# Nanobody contacts with an Azospirillum helix-turn-helix regulator

A glutamate just past the end of a strand stood out in this site, because the starting nanobody engaged both its backbone and its charged side chain. It belonged to the target, a helix-turn-helix transcriptional regulator from Azospirillum, of which the sequence shown may be a single domain. All structures and binding effects described here were predicted by computation, and none was measured at the bench.

Target sequence: MSAGTDLMRVTNILCRERARQGRTQNEVARSMGRTQTTLSRYENGSMLPDVEALFQWAAALGGRVVVEFPKEDA

Starting nanobody (VHH): QVQLVESGGGLVQAGGSLRLSCAASGSLTDDDIVGWYRQAPGKQRELVAAIVSKIIKIYADSVKGRFTISRDNAKNTVYLQMNSLKPGDTAVYYCNLETEDGGIYYDYWGQGTQVTVSS

Predicted structure:
Amino acid sequence: MSAGTDLMRVTNILCRERARQGRTQNEVARSMGRTQTTLSRYENGSMLPDVEALFQWAAALGGRVVVEFPKEDA
Amino acid sequence: QVQLVESGGGLVQAGGSLRLSCAASGSLTDDDIVGWYRQAPGKQRELVAAIVSKIIKIYADSVKGRFTISRDNAKNTVYLQMNSLKPGDTAVYYCNLETEDGGIYYDYWGQGTQVTVSS
């Protein structure tokens, strides 16, 4: 599983969560300190968020991205 | 055409623990995204936790540190361990599975299991 695939999976989840919450791209982008156009590009995949934007996006939706290493269960 | 069946819900006192299970009728792989959502009366369904990859998970801020999502692909089962339960955790909990085949996303939901936390 590549890092690019993992990033796209996270952005897809965040995009769907925004839609499920019934919030517009403009509302969420303002919460992130970004433009609606920038968030639109994140959601359609034409631009990848950097680490700061990704965490801001998750936080704007009331969530948090967590990196966990397997605890010898792998 | 995957069926998901949740179990493990029930009535529990605040501070208690429950473990929810979600049995999938088809094979689960690490490429599938699995998650738990919940819906309290009068509220929108909200994301509780998701497994994106072997090392990437997403949790709602309200449950981080108390809930743990995991899966066992050999048993085609997804789990939600819920500790330190609060009355605000009362909701119907739904299992979600997202699969992709040939560029097409498939989205599956269970019927839900009720969790009620009394104080």
């Amino acid at each position: 599983m590549s890092a690019g695939t993992d990033l796209m999976r996270v952005t897809n989840i965040l995009c769907r969560e925004r839609a499920r919450q019934g919030r517009t791209q403009n509302e969420v982008a303002r919460s992130m300190g970004r433009t609606q156009t920038t968030l639109s590009r994140y959601e359609n995949g034409s631009m990848l968020p950097d680490v700061e934007a990704l965490f801001q996006w998750a936080a704007a939706l009331g969530g948090r991205v967590v990196v966990e290493f397997p605890k010898e269960d792998a | 055409q995957v069926q998901l069946v949740e179990s493990g819900g029930g009535l529990v006192q605040a501070g208690g623990s429950l473990r929810l299970s979600c049995a999938a009728s088809g094979s689960l792989t690490d490429d599938d995204i699995v998650g738990w959502y919940r819906q309290a009366p009068g509220k929108q369904r909200e994301l509780v936790a998701a497994i994106v990859s072997k090392i990437i998970k997403i949790y709602a801020d309200s449950v981080k540190g108390r809930f743990t999502i995991s899966r066992d692909n050999a048993k085609n089962t997804v789990y939600l361990q819920m500790n330190s339960l609060k009355p605000g955790d009362t909701a119907v909990y739904y299992c979600n599975l997202e699969t992709e085949d040939g560029g097409i996303y498939y989205d599956y939901w269970g019927q839900g299991t009720q969790v009620t936390v009394s104080s």

Numbering is sequential along each chain and follows no antibody scheme. Residues belong to the binder unless marked as the target's. At the start, CDR2 paired with the target strand leading to that glutamate, E68, while all three CDRs touched the target helix bearing R9, I13 and R16. Each mutant was compared with its parent, the best design up to that point.

## CDR1 and CDR3 against the helix

I33T+E98M ranked higher than the starting design and became the parent. In CDR1, I33 had lain against target R9 and I13, and the smaller threonine kept only I13. In CDR3, position 98 gave up its packing and salt bridge with target R16, and the methionine settled against target I13. Nonpolar cover for that isoleucine may have helped, although neither substitution was tested alone.

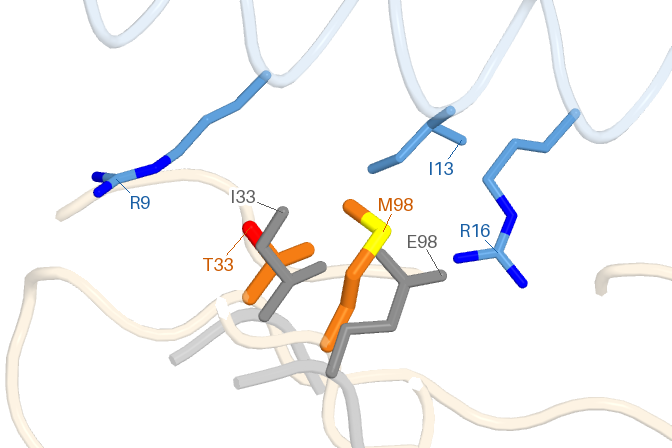
I33T+E98M near target R9, I13 and R16, with old side chains in gray, new ones in orange and target residues in blue. Throughout, dashed lines are the polar contacts of just the one model drawn; the description keeps to bonds found in a majority of the models.

D31I+D107G was predicted to diminish binding. Position 31 lost its backbone hydrogen bond to target R9, and glycine at 107 in CDR3 removed a salt bridge to target R16. Either loss could account for the result.

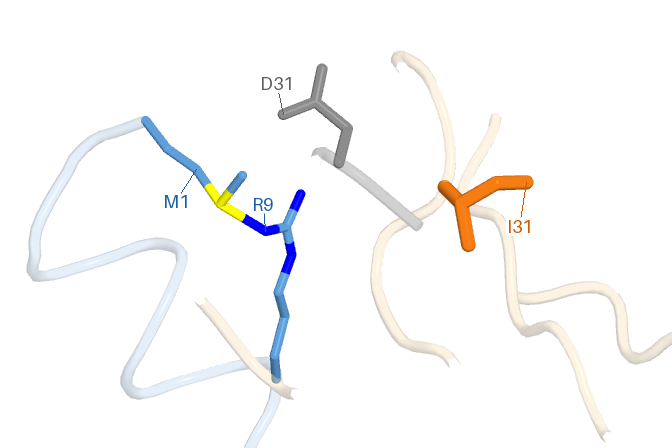
D31I beside target M1 and R9.

## CDR2 along the strand, and the neighbouring helix

The mutant I55V+K57T was inferior by the score. Backbone hydrogen bonds to target E68 and V66 survived, but valine lacked the packing of I55 along target V67 to P70. Threonine offered target E68 a hydrogen bond where lysine had made a salt bridge, and losing that charge pair plausibly contributed.

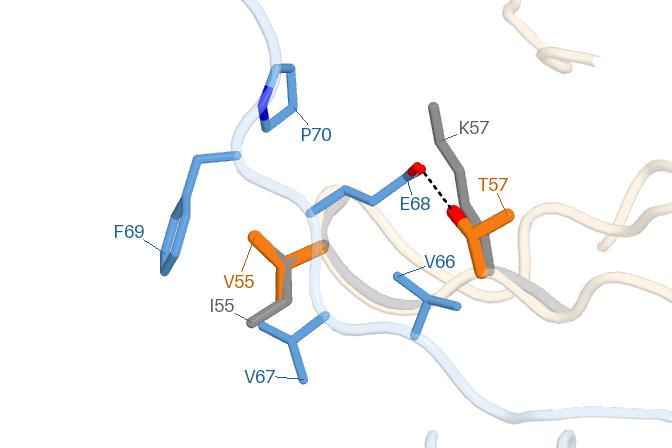
I55V+K57T along target V66, V67, E68 and F69.

D31L+S53H+Y59Q ranked lower than the parent. Leucine preserved the backbone hydrogen bond to target R9, and histidine rested on target M1 and D6, where serine had only grazed D6. Glutamine kept the backbone pairing with target R64 and added a hydrogen bond to it. These apparent gains did not explain the outcome.

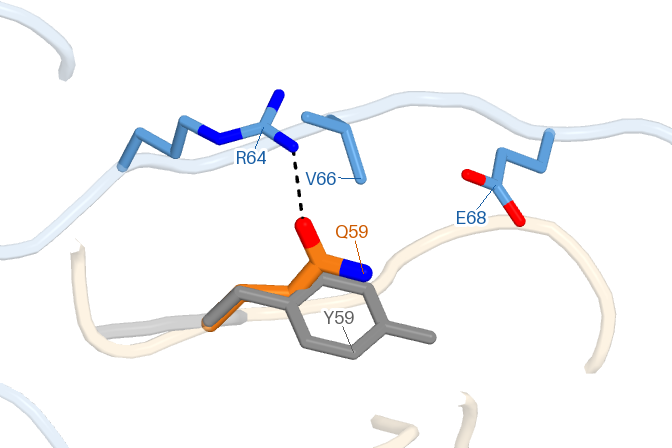
Y59Q with target R64, V66 and E68.

Affinity was expected to fall with K54A+Y105S. Position 54 in CDR2 only brushed target E68 and P70 with either side chain, whereas serine at 105 in CDR3 lost the tyrosine's contact with target N12. The missing ring was the more evident cost, and new hydrogen bonds from Y37 and N96 to target R16 apparently did not compensate.

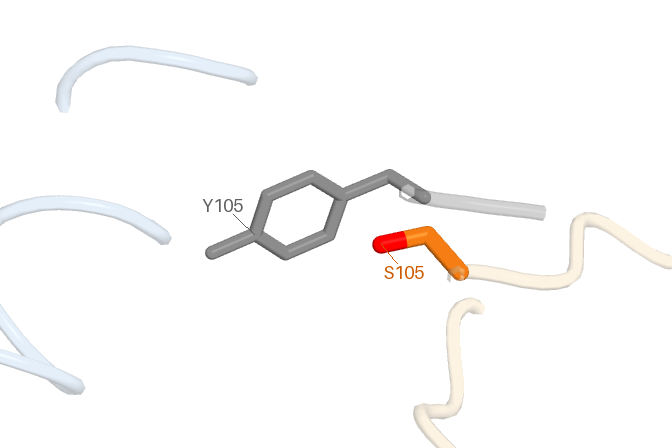
Y105S, with the old binder laid onto the new pose and no target residue near enough to draw.

I55G was predicted to be damaging. Glycine retained the backbone hydrogen bond with target E68 but had no side chain to lay along target V67 to P70. This suggested that strand pairing benefited from nonpolar support, and glycine's flexibility may also have loosened the strand.

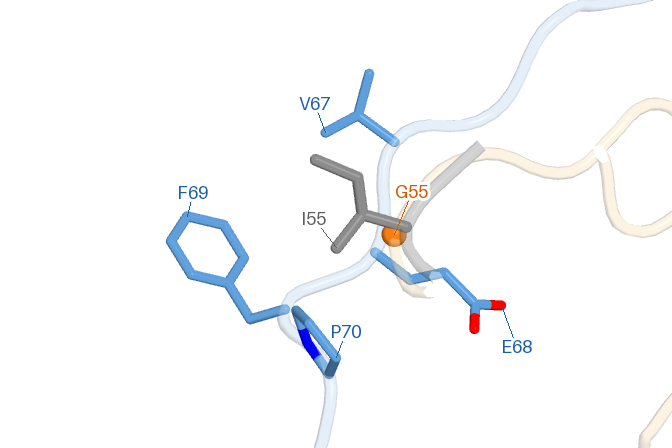
I55G opposite target V67, E68, F69 and P70.

## The helix from target D6 to R16

S53A+M98R ranked far lower. In the parent, S53 had skimmed target D6 and M98 had leaned on target I13. The mutant could not be placed reliably, so its contacts were unknown. An arginine beside that isoleucine and close to target R16 might have brought both burial of charge and repulsion.

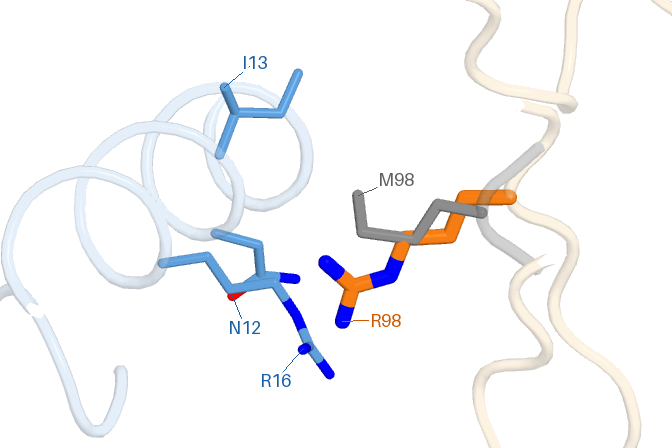
M98R near target N12, I13 and R16.

D31R+V34G+S53G was predicted to boost binding, and all three substitutions were carried forward. Arginine kept the backbone hydrogen bond to target R9 and also lay against it despite their like charges, as the long, flat-ended side chains of arginines can. Neither glycine made a lasting target contact. Elsewhere, Y59 gained packing and a hydrogen bond with target E68, and framework Y37 bonded to target R16. The glycines may have let the loops settle differently, but the credit could not be divided.

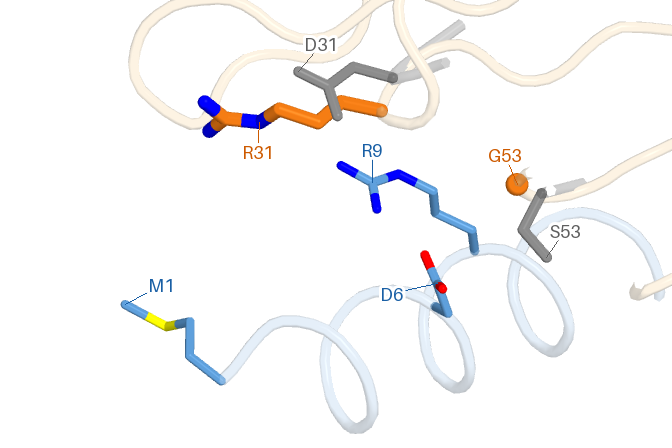
D31R+S53G beside target M1, D6 and R9.

## CDR2 between helix and strand

V52F+K57W+D107W was far inferior by the score. It replaced the valine nestled among target D6, R9 and V10, along with the residues that formed salt bridges to target E68 and R16. No dependable model of the complex emerged, leaving added bulk and lost charge as possible causes.

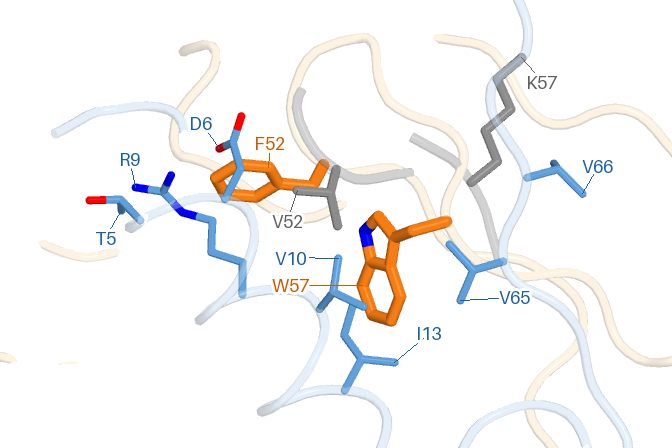
V52F+K57W laid onto the earlier design's pose, near target D6, R9, V10, I13 and V66.

V52L+Y59H was expected to reduce affinity sharply. V52 had fitted against the helix, while Y59 had covered target V66 and hydrogen-bonded to target E68. The mutant's placement was too uncertain to show whether the longer leucine or the smaller histidine ring mattered more.

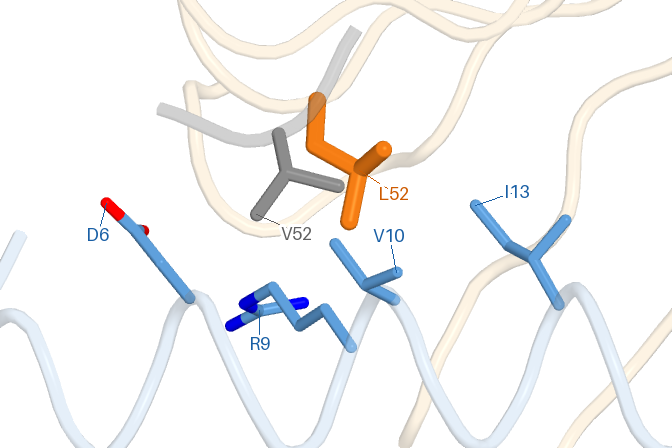
V52L facing target D6, R9, V10 and I13.

K57R was superior by the score and gave the next parent. Arginine preserved the lysine's backbone pairing with target V66 and its packing and salt bridge with target E68, and it added packing against V66. Its broad guanidinium group probably let it cover more of the strand while still pairing with the acid.

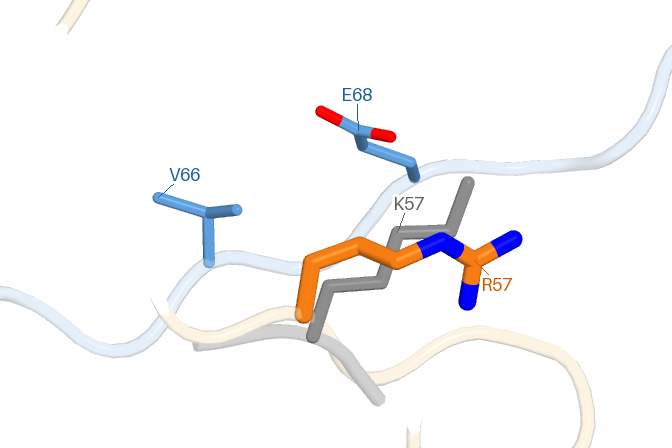
K57R across target V66 and E68.

R57Y+D107T was predicted to be severely damaging. Tyrosine maintained the backbone pairing and the packing on target V66 and E68, but could not form the salt bridge. Threonine reduced the salt bridge with target R16 to a glancing touch, and Y59 also let go of target E68. Packing seemed a poor replacement for complementary charge, though the share of each position was unresolved.

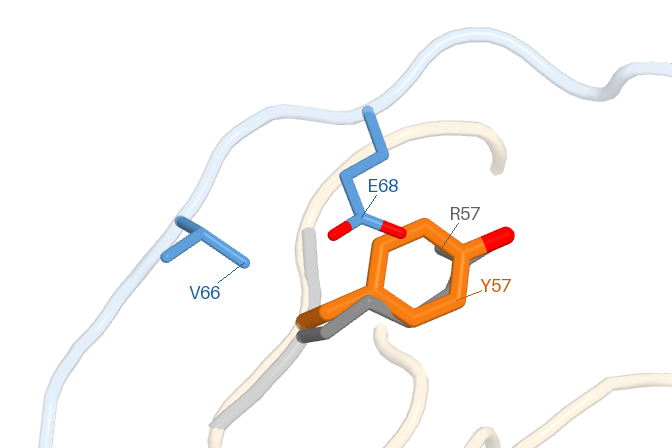
R57Y next to target V66 and E68.

I55F ranked about level with the parent, which was retained. Phenylalanine held the backbone hydrogen bond to target E68 and packed against target F69 and P70, where isoleucine had covered target V67 to F69. One nonpolar contact appeared to stand in for another.

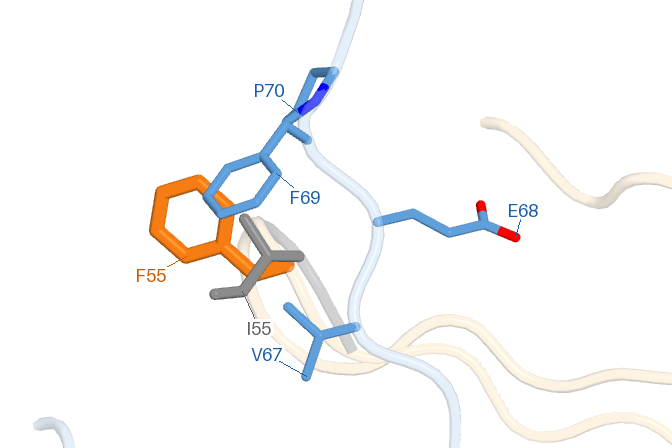
I55F alongside target V67, E68, F69 and P70.

V52W was predicted to diminish binding greatly. Valine had sat against target D6, R9 and V10, and with tryptophan no trustworthy arrangement was found. As a lone substitution, this was the clearest indication that the helix left little room at position 52.

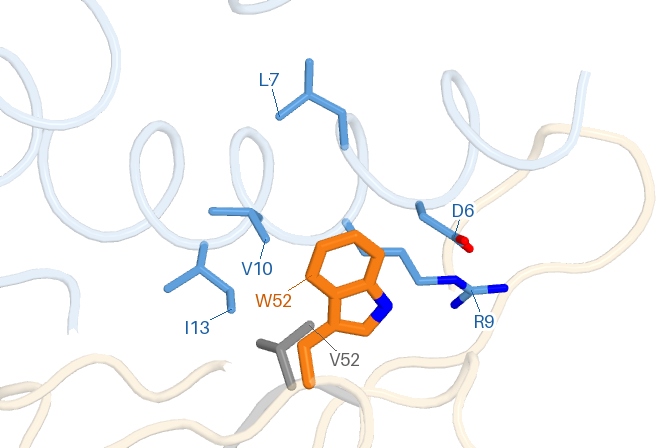
V52W among target D6, L7, R9, V10 and I13.

R31D+V52F+I55M ranked much lower. Aspartate kept the backbone hydrogen bond to target R9, and methionine still paired with target E68 but lost target V67. Phenylalanine touched target R9, V10 and I13 and no longer D6. Meanwhile I58 moved off target I13 toward L14 and V65, and E100 in CDR3 lost a salt bridge to target R9. The ring may have displaced its neighbours, although the other substitutions could have contributed.

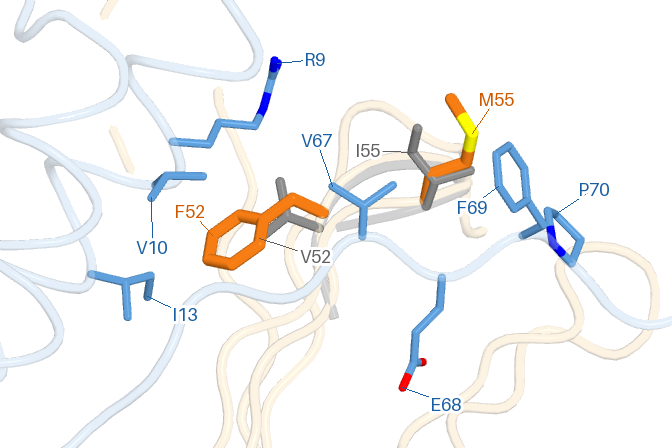
V52F+I55M with target R9, V10, I13, V67, E68 and F69.

A large loss of affinity was expected for R31W+I58W. In the parent, R31 had made a backbone hydrogen bond to target R9, and I58 had rested on target I13. The new contacts could not be modelled with confidence, but tryptophan at 58 may have been too bulky for the space between helix and strand.

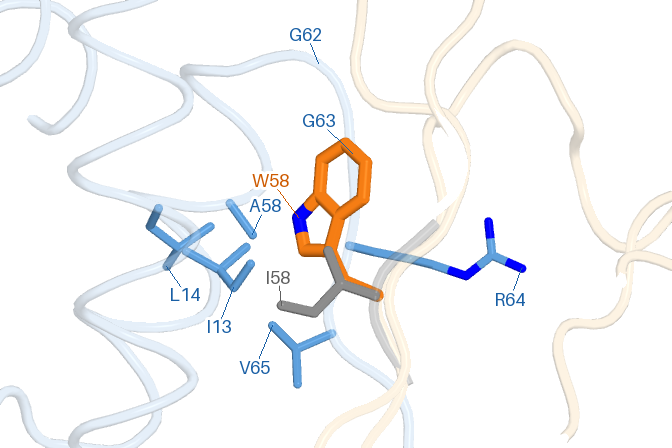
I58W near target I13, L14, R64 and V65.

## The interface rim and the ends of the paired strand

D30Y+M98I was predicted to be advantageous, and this mutant took over as the parent. Position 30 in CDR1 had no persistent target contact before or after, and position 98 only brushed target R16 in both designs. K54 gained contact with target P70, but the contacts otherwise offered little explanation.

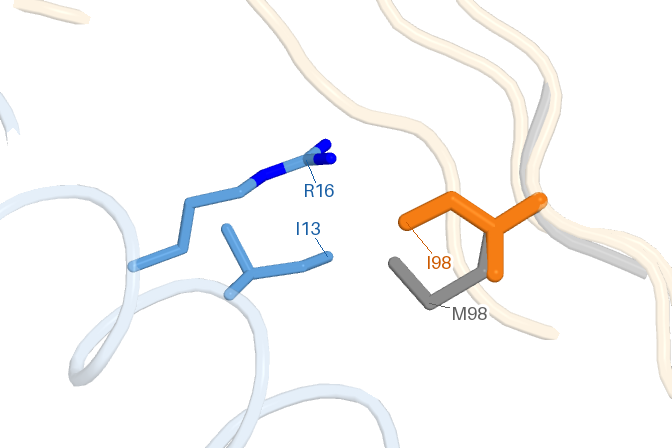
M98I beside target I13 and R16.

By the score, G53P+Y59W was greatly inferior. G53 had lain at the edge of target D6, and Y59 had paired with target R64 while contacting target V66 and E68. The mutant yielded no reliable binding geometry. Proline may have strained the CDR2 turn, while tryptophan added bulk and lacked the tyrosine hydroxyl.

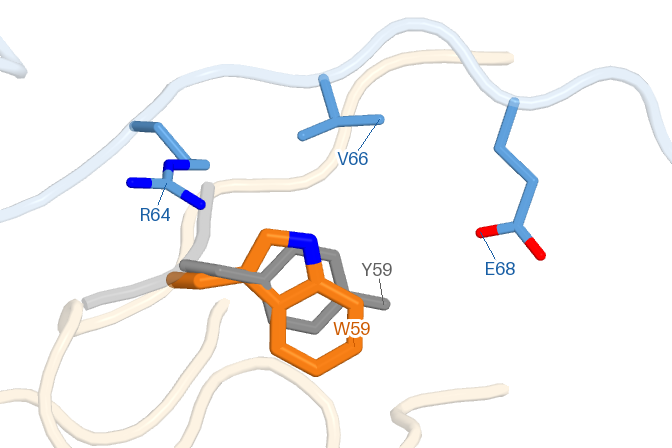
Y59W by target R64, V66 and E68.

I55V was predicted to be tolerated, with essentially no change in rank, and was not carried forward. Valine reproduced the isoleucine's packing on target V67 and F69 and its backbone hydrogen bond with target E68. This pointed toward K57T as the liability in I55V+K57T, although the parents differed.

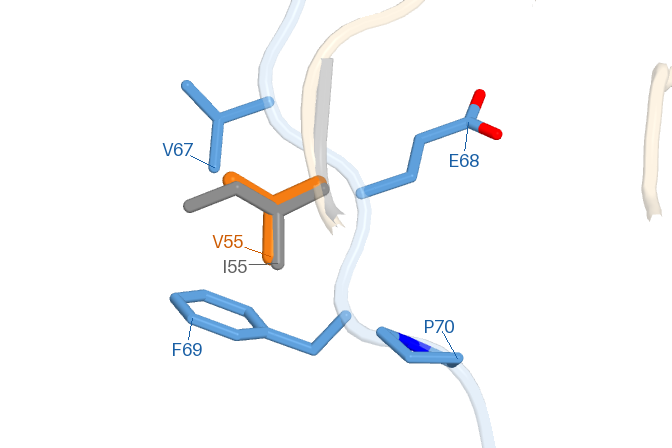
I55V against target V67, E68, F69 and P70.

## The whole interface

The best design overall was the parent formed by D30Y+M98I. Relative to the start it carried D30Y+D31R+I33T+V34G+S53G+K57R+E98I and ranked far higher, and its interface was predicted with confidence.

Final sequence: QVQLVESGGGLVQAGGSLRLSCAASGSLTYRDTGGWYRQAPGKQRELVAAIVGKIIRIYADSVKGRFTISRDNAKNTVYLQMNSLKPGDTAVYYCNLITEDGGIYYDYWGQGTQVTVSS

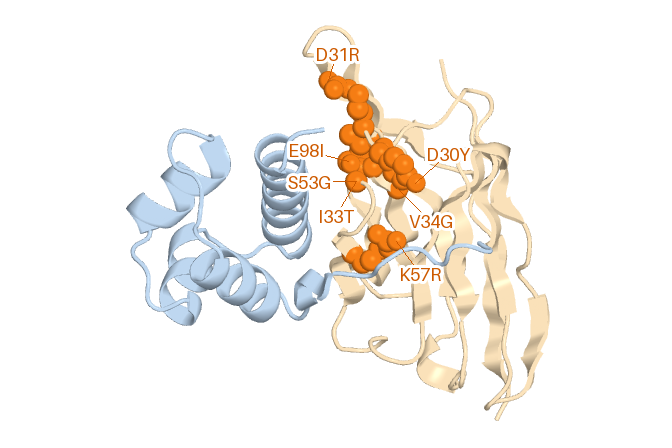
The final complex, with the target in pale blue, the binder in pale orange and side chains that differ from the start as orange spheres.

The predictions favored a binder that paired its backbone at positions 55, 57, 59 and 61 with target E68, V66, R64 and G62 and supported that pairing with side chains. Position 55 suited a nonpolar residue, with isoleucine, valine and phenylalanine ranking alike. Position 57 suited a positive charge for target E68, arginine more than lysine. Tyrosine remained the choice at 59, though it was only ever replaced alongside other substitutions.

Against the helix, the favored designs had a compact valine at 52, isoleucine at 58 on target I13, and acidic residues at 100 and 107 facing target R9 and R16. Arginine at 31, threonine at 33, glycine at 53 and a nonpolar residue at 98 accompanied gains, but only in combinations. The predictions argued most directly against tryptophan at 52 and glycine at 55. Combined mutants also counted against other large residues at 52, tryptophan at 58 or 59, proline at 53, arginine at 98, and removing the charges at 57 and 107.